The surface of flagellar protein FliL from Budvicia aquatica covered by this nanobody consisted of an exposed strand edge, the adjoining sheet and a helical flank bearing both aliphatic and acidic side chains. All structures were computed, and effects on binding were inferred from them rather than measured.

Target sequence: MNTEGYEHYLLLDLALTASNEELANKVESAIPLIQSSTVNLLTNMNYSDIRSMSVVELRQKLLDEYKKAYEELKMTVTFNDVLISKMVFQ

Starting nanobody, numbered sequentially rather than by an antibody scheme: DVQLVESGGGLVHPGGSLRLSCAASGRTFSIYTMGWFRQAPGKDREFVAAISRNGGRTYYADSVQGRFTISRDNDKNSVYLQMNSLKPEDTAVYYCAASSRILLGSPPEFFDYWGRGTQVTVSS

Folding the sequences together gives this model.
């Protein structure tokens, strides 16, 4: 969680996967939604809670948040998975 | 699988310009996010720039923002890096890289295919 109140920052490198080129192009078009959903999830969590999470747990929370965002906009989910390369807590 | 070959490196004075090219062969080029990385002697490989599969999104390291421009030509299976206002700290081996993923960050671990690199030297 990148919250100013705790003087802590999180560096998070993400990638998404898709089953084919058509679906990948649709995921690419939705990157702004995915970015905003990531920020919304993380800003609503305490830094200590995020720090205590495994990569597997955070990955699942991100997937759930993205699927919820797609559903709210009545969009069909086009990605398979989210990958986390790096979680650097400061 | 895709094979990547960089070209266009060389020696240039500070303030000069170079244009790097990366030619891709093998798999369909249009399915890859393409990137440029660089590695100076004694340093880790660092991100320089990336361009989305259709060219609609571009990303730059802070150190090169405003000076470098990444572009791609899917008809020619090529990605380019226009480097302007070069500085001595830009001296490095520049690598072309490809990823089949949709990237929100550009760490080297997300790139599956790499070229051999081309040397860029900025020196008086």
């Amino acid at each position: 969680m990148n919250t100013e109140g705790y003087e802590h920052y999180l560096l998070l490198d993400l990638a998404l996967t898709a089953s084919n080129e058509e679906l990948a192009n649709k995921v690419e078009s939705a990157i702004p939604l995915i970015q905003s959903s990531t920020v919304n999830l993380l800003t609503n969590m305490n830094y200590s809670d995020i720090r205590s999470m495994s990569v597997v747990e955070l990955r699942q929370k991100l997937l759930d948040e993205y699927k919820k965002a797609y559903e709210e906009l009545k969009m069909t989910v086009t990605f398979n998975d989210v990958l986390i390369s790096k979680m650097v807590f400061q | 699988d895709v094979q990547l070959v960089e070209s266009g490196g060389g020696l240039v004075h500070p303030g000069g310009s170079l244009r790097l090219s990366c030619a891709a062969s093998g798999r369909t080029f249009s399915i890859y996010t393409m990137g440029w990385f660089r590695q100076a002697p004694g340093k880790d490989r660092e991100f320089v720039a990336a361009i989305s599969r259709n060219g609609g999104r571009t990303y730059y390291a802070d150190s090169v923002q405003g000076r470098f421009t990444i572009s791609r030509d899917n008809d020619k299976n090529s990605v380019y890096l226009q480097m302007n206002s070069l500085k001595p700290e830009d001296t490095a081996v520049y690598y072309c890289a490809a990823s089949s993923r949709i990237l929100l960050g550009s760490p080297p671990e997300f790139f599956d295919y790499w070229g051999r690199g081309t040397q860029v030297t900025v020196s008086s």

The binder's CDR3 ran along the strand edge, with backbone hydrogen bonds from I102 to target L16 and from L104 and G105 to target L14. CDR1 and CDR2 met the helical flank. This nanobody was the first working design.

The first trial, R53K+I102L+P107Y, changed R53 against target A24, P107 against target D13 and S85, and I102 among target L16, A24, V27, E28 and I31. The variant was predicted to bind far less avidly than the working design. It could not be placed reliably, leaving the cause unresolved.

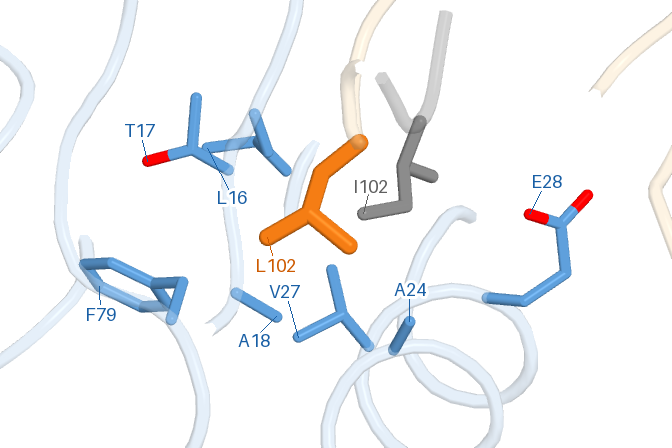
I102L is shown near target L16, A24 and V27, with the old side chain gray, the new orange and target residues blue. The close-ups each come from a single predicted structure, whose polar contacts are dashed; the text follows the consensus of the predictions, so the two can differ.

In I31N+N54S, binder I31 had rested on target E21, while N54 had no stable partner. Against the target, the variant performed far worse in prediction. No dependable complex emerged to explain why.

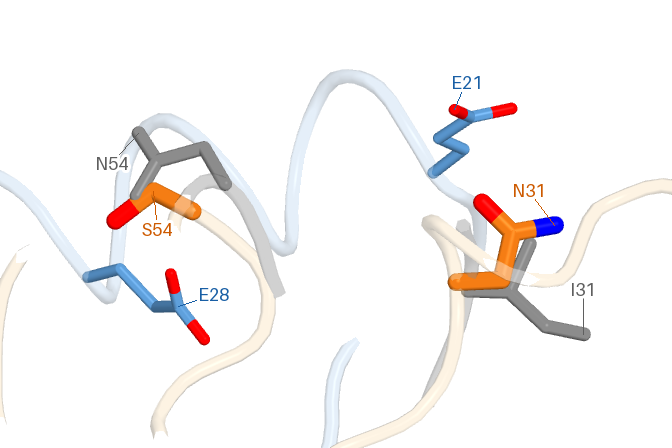
I31N+N54S is shown with target E21 and E28.

R53W+R101W replaced arginines lying against target A24 and against target A15 and L83, respectively. Predicted binding fell steeply. The binding geometry was uncertain, though rigid indoles may have fitted poorly where flexible chains had lain.

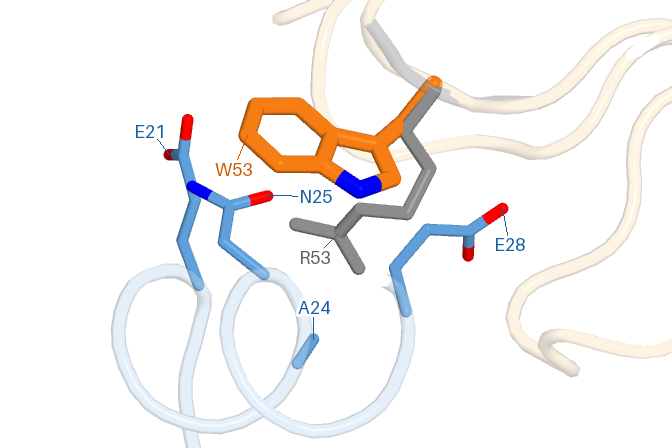
R53W appears beside target A24, N25 and E28.

S52D+L104R put charges at S52, which grazed target E28, and L104, which lay against target L14, I31 and Q35. The pair presumably made the binder much inferior. No credible placement remained; repulsion between acids or a charge in a hydrophobic site could have been responsible.

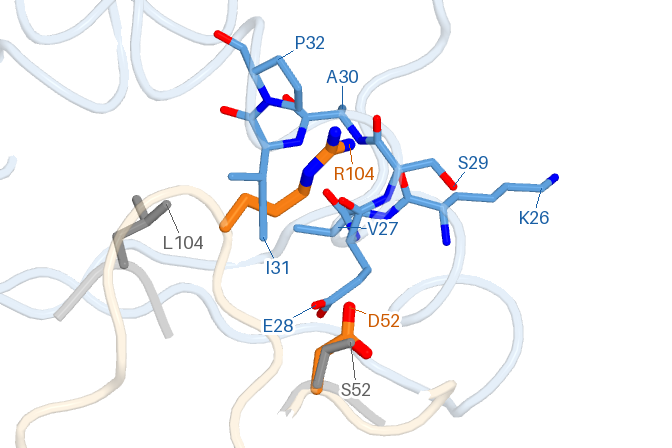
L104R+S52D is shown near target E28 and I31.

S30P+I31Y+F110I altered two CDR1 residues near target E21, together with F110, whose ring covered target D13, L14, A15, L83 and S85. The modelled variant looked like a far worse binder. Its position was unsettled, and losing the ring was only one possible cause.

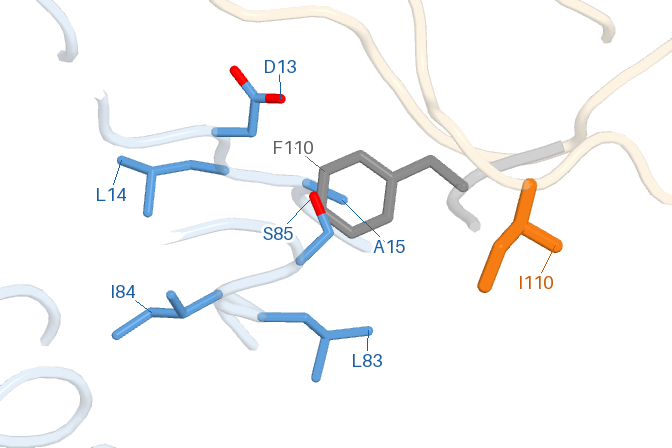
F110I appears with target A15, L83 and S85.

R57V+E109T+F110L replaced the same ring, along with R57 on target I31 and E109 at the fringe of target S85. The variant was expected to bind much less avidly. No trustworthy structure resulted, but the smaller side chains may have covered too little surface.

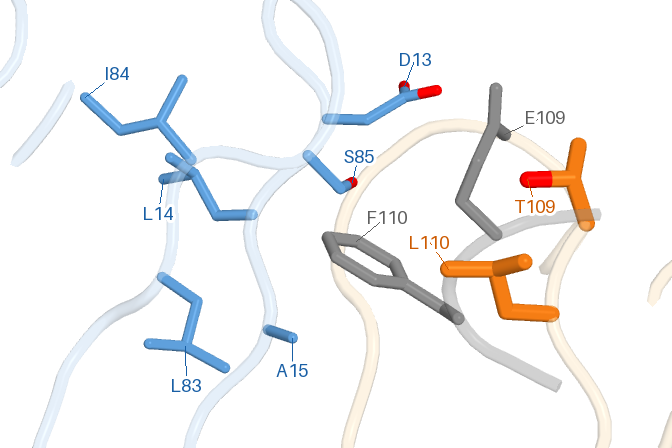
F110L+E109T is drawn with target D13, L83 and S85.

R53Y+E109K+F110W introduced a ring beside target A24, reversed a charge near target S85 and enlarged the ring over the sheet. It performed far worse in the calculations. Without a reliable complex, the tryptophan could not be judged apart from its companions.

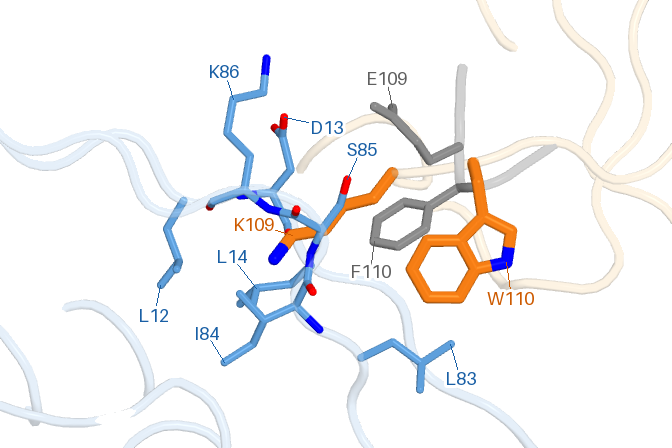
F110W+E109K appears near target D13, S85 and K86.

I102W+L104F+P107D changed both aliphatic residues flanking target I31, plus the proline on target D13 and S85. Computed binding dropped sharply. No clear arrangement was found; bulky rings might have disrupted the strand pairing, or aspartate might have repelled target D13.

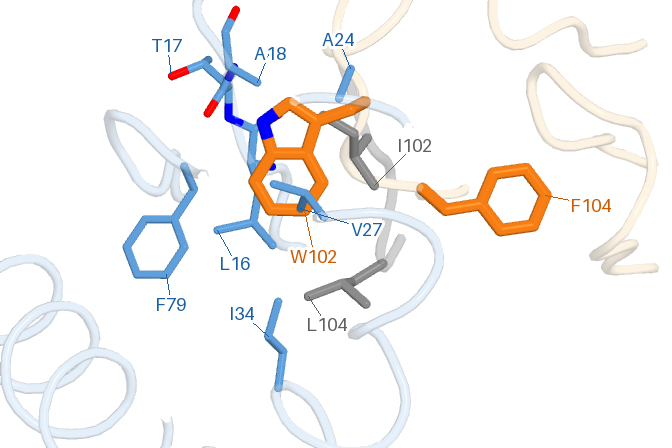
I102W+L104F is shown with target L16, V27 and I34.

S52V+R101K+P107S changed the serine grazing target E28, the arginine on target A15 and L83, and that same proline. In the prediction, these edits made the binder superior, and the variant became the working design. V52 settled against target E28, K101 kept the arginine's partners, and S107 hydrogen-bonded to target D13 and S85. Binder R53 and R57 also gained salt bridges to target E28. Better polar pairing probably helped, although no edit could be credited alone.

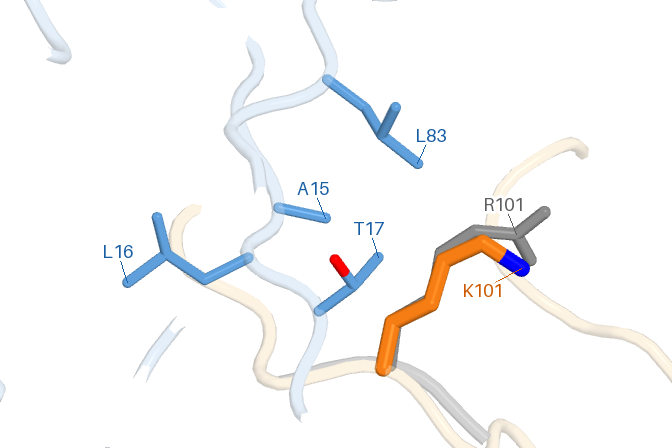
R101K is drawn with target A15 and L83.

I31N+N54S+S106T altered the contact with target E21 and glancing contacts with target E28, S29 and D13. The modelled variant looked neither better nor worse, and was not kept. N31 still met target E21, but R57 lost its salt bridge and L104 its contact with target Q35. The earlier penalty for I31N+N54S apparently depended on the surrounding sequence.

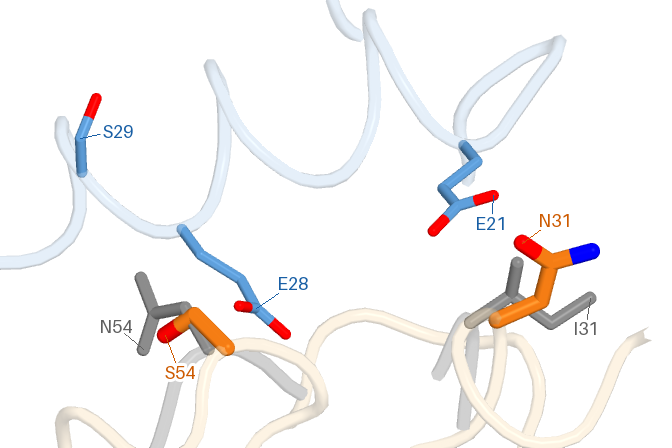
I31N+N54S appears with target E21, E28 and S29.

In V52Y+Y59H+K101L, V52 had rested on target E28, Y59 had brushed target I31, and K101 had lain on target A15 and L83. The variant was predicted to bind less avidly. Y52 additionally reached target I31 and L101 kept the lysine's partners, but H59 made no lasting contact. Loss of the R57 salt bridge and of L104's contact with target Q35 may have outweighed the added packing.

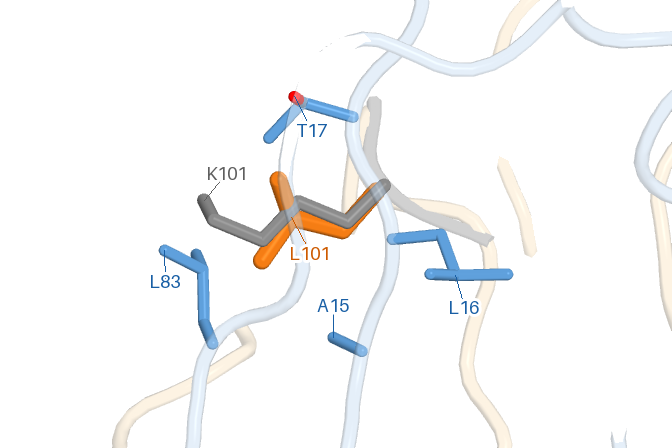
K101L is shown beside target A15 and L83.

I31N+T33E+S106T changed the residue on target E21 and two that skimmed target E28 and D13. Against the target, the variant performed better in prediction and became the working design. N31 and T106 kept their predecessors' contacts, while E33 brought a like charge near target E28 and R53 lost its salt bridge. These contacts did not explain the gain.

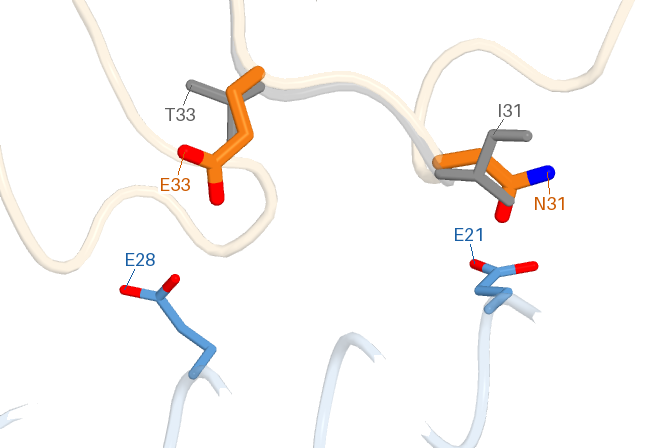
I31N+T33E is drawn with target E21 and E28.

S30K+L104R+F110M replaced a serine hydrogen-bonded to target E21, the leucine on target L14 and I31, and the ring over the sheet. Expected binding went down greatly. The complex was poorly defined, as with the previous L104R variant, consistent with a hydrophobic site unsuited to charge.

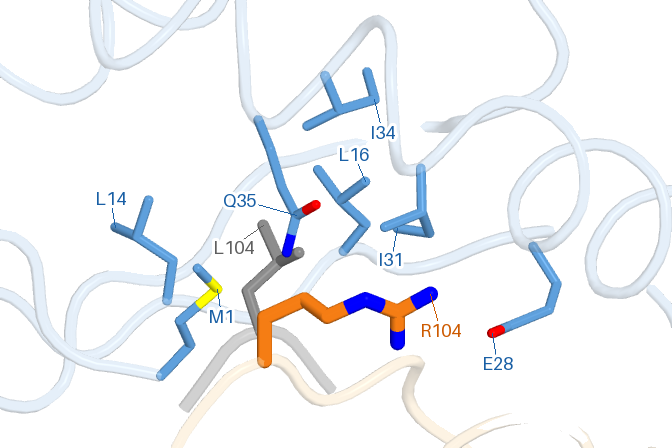
L104R appears among target L14, I31, I34 and Q35.

V52T+K101N put small polar residues where valine had met target E28 and lysine had spanned target A15 and L83. The pair presumably left the binder far inferior. No firm placement emerged; asparagine may have lacked the hydrocarbon reach shared by arginine, lysine and leucine.

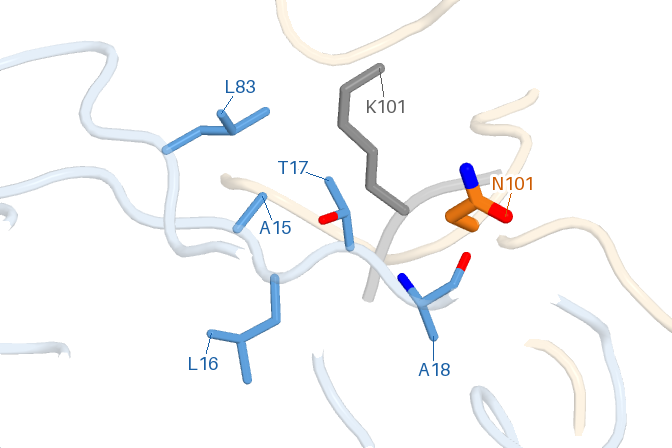
K101N is shown with target A15, T17 and L83.

S30T+S99T added methyl groups to S30, hydrogen-bonded to target E21, and S99, which had no consistent target partner. The modelled variant looked like a better binder and became the working design. T30 kept the hydrogen bond, T99 remained unengaged, and L104 lost a backbone bond to target M1. Threonine might have steadied the loops, but the contacts offered no explanation.

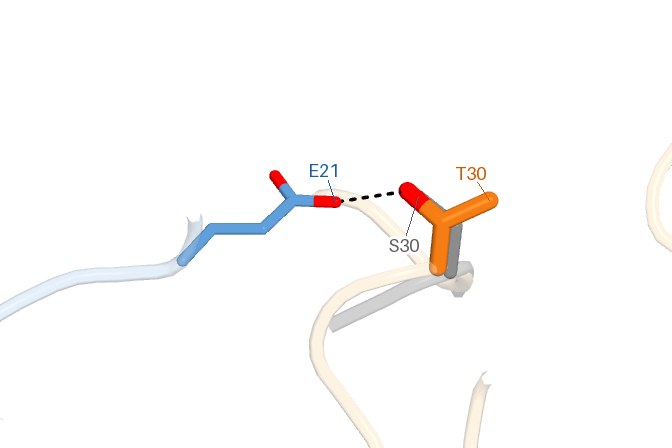
S30T appears beside target E21.

In R57L+L104I+E109G, R57 had formed a salt bridge with target E28, L104 had touched target L14, I31 and Q35, and E109 had hydrogen-bonded to target S85. The variant was expected to bind far less avidly. I104 kept the backbone pairing and traded target Q35 for I34. The salt bridge, E109's bond and S107's bond to target D13 all disappeared, suggesting that preserved packing could not compensate for polar losses.

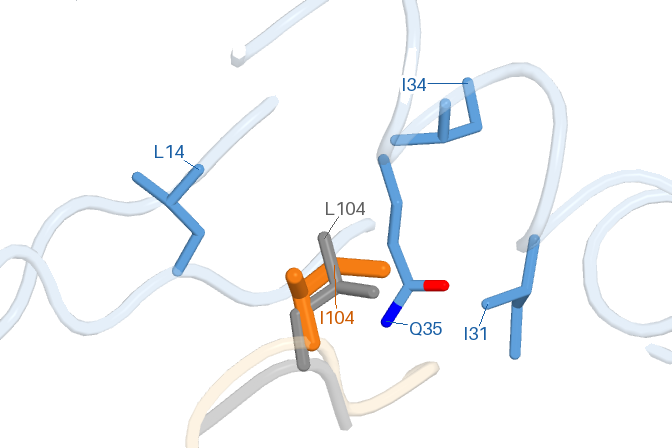
L104I is drawn with target L14, I31, I34 and Q35.

E33D+F110V shortened the acid near target E28 and replaced the ring spanning the sheet. The variant performed worse in the calculations. D33 remained near the like charge, V110 reached only target A15, and E109 let go of target S85. Reduced coverage of the sheet was a plausible cause, despite new contacts from K101 and T106.

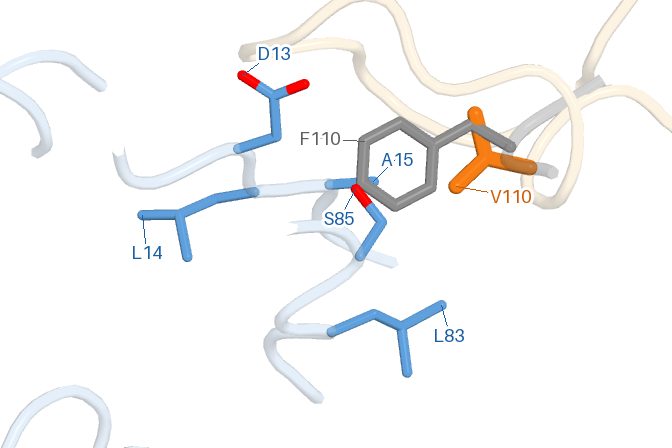
F110V is shown with target D13, A15, L83 and S85.

V52N+I102M changed the valine on target E28 and the isoleucine among target L16, T17, A24, V27 and I31. Predicted binding fell a long way. N52 hydrogen-bonded to target E28, while R57 left that acid for target Q35; M102 kept its backbone bond but lost target I31. Either the broken salt bridge or the poorer hydrophobic fit could have mattered.

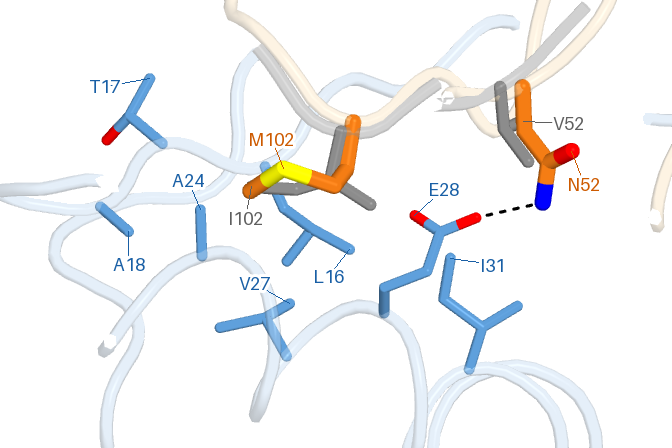
I102M+V52N appears with target L16, V27, E28 and I31.

N31D+R57Q+L104G placed an acid at the contact with target E21, neutralized the partner of target E28 and removed the side chain on target L14, I31 and Q35. The modelled variant looked like a much worse binder. It had no convincing position, and each edit was a plausible liability.

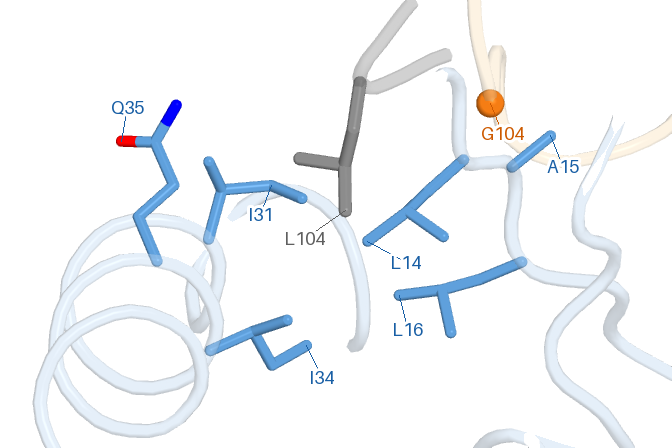
L104G is drawn with target L14, I31 and Q35.

The best design overall carried S30T+I31N+T33E+S52V+S99T+R101K+S106T+P107S. Its interface was modelled with confidence, and it was predicted to bind far better than the starting nanobody.

Final sequence: DVQLVESGGGLVHPGGSLRLSCAASGRTFTNYEMGWFRQAPGKDREFVAAIVRNGGRTYYADSVQGRFTISRDNDKNSVYLQMNSLKPEDTAVYYCAATSKILLGTSPEFFDYWGRGTQVTVSS

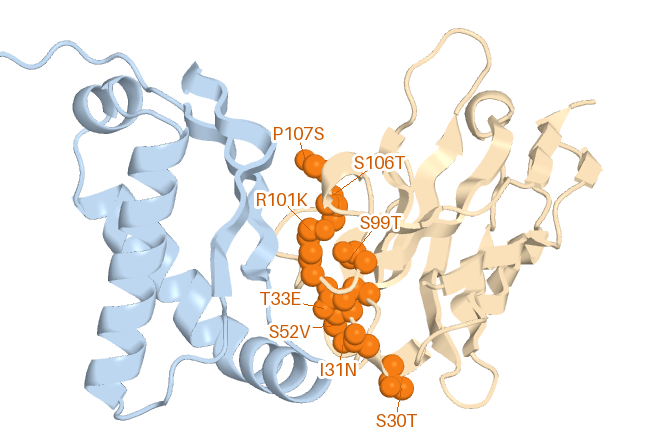
The final complex is shown with the target pale blue, the binder pale orange and side chains differing from the start as orange spheres.

The predictions favored a CDR3 backbone paired with target L14 and L16, presenting aliphatic I102 and L104 toward the helical flank, with long-chained K101 and aromatic F110 over the sheet. Around this core they favored hydrogen-bonding groups: S107 at target D13 and S85, E109 at target S85, and T30 at target E21. Target E28 was best served by compact V52 and positively charged R57, although binder E33 was tolerated nearby. The predictions argued against losing that salt bridge, replacing F110, or adding bulk or charge to the aliphatic core. Every variant altering binder position 102, 104 or 110 fared worse, even with conservative replacements, though each also carried other edits that may have shared the blame.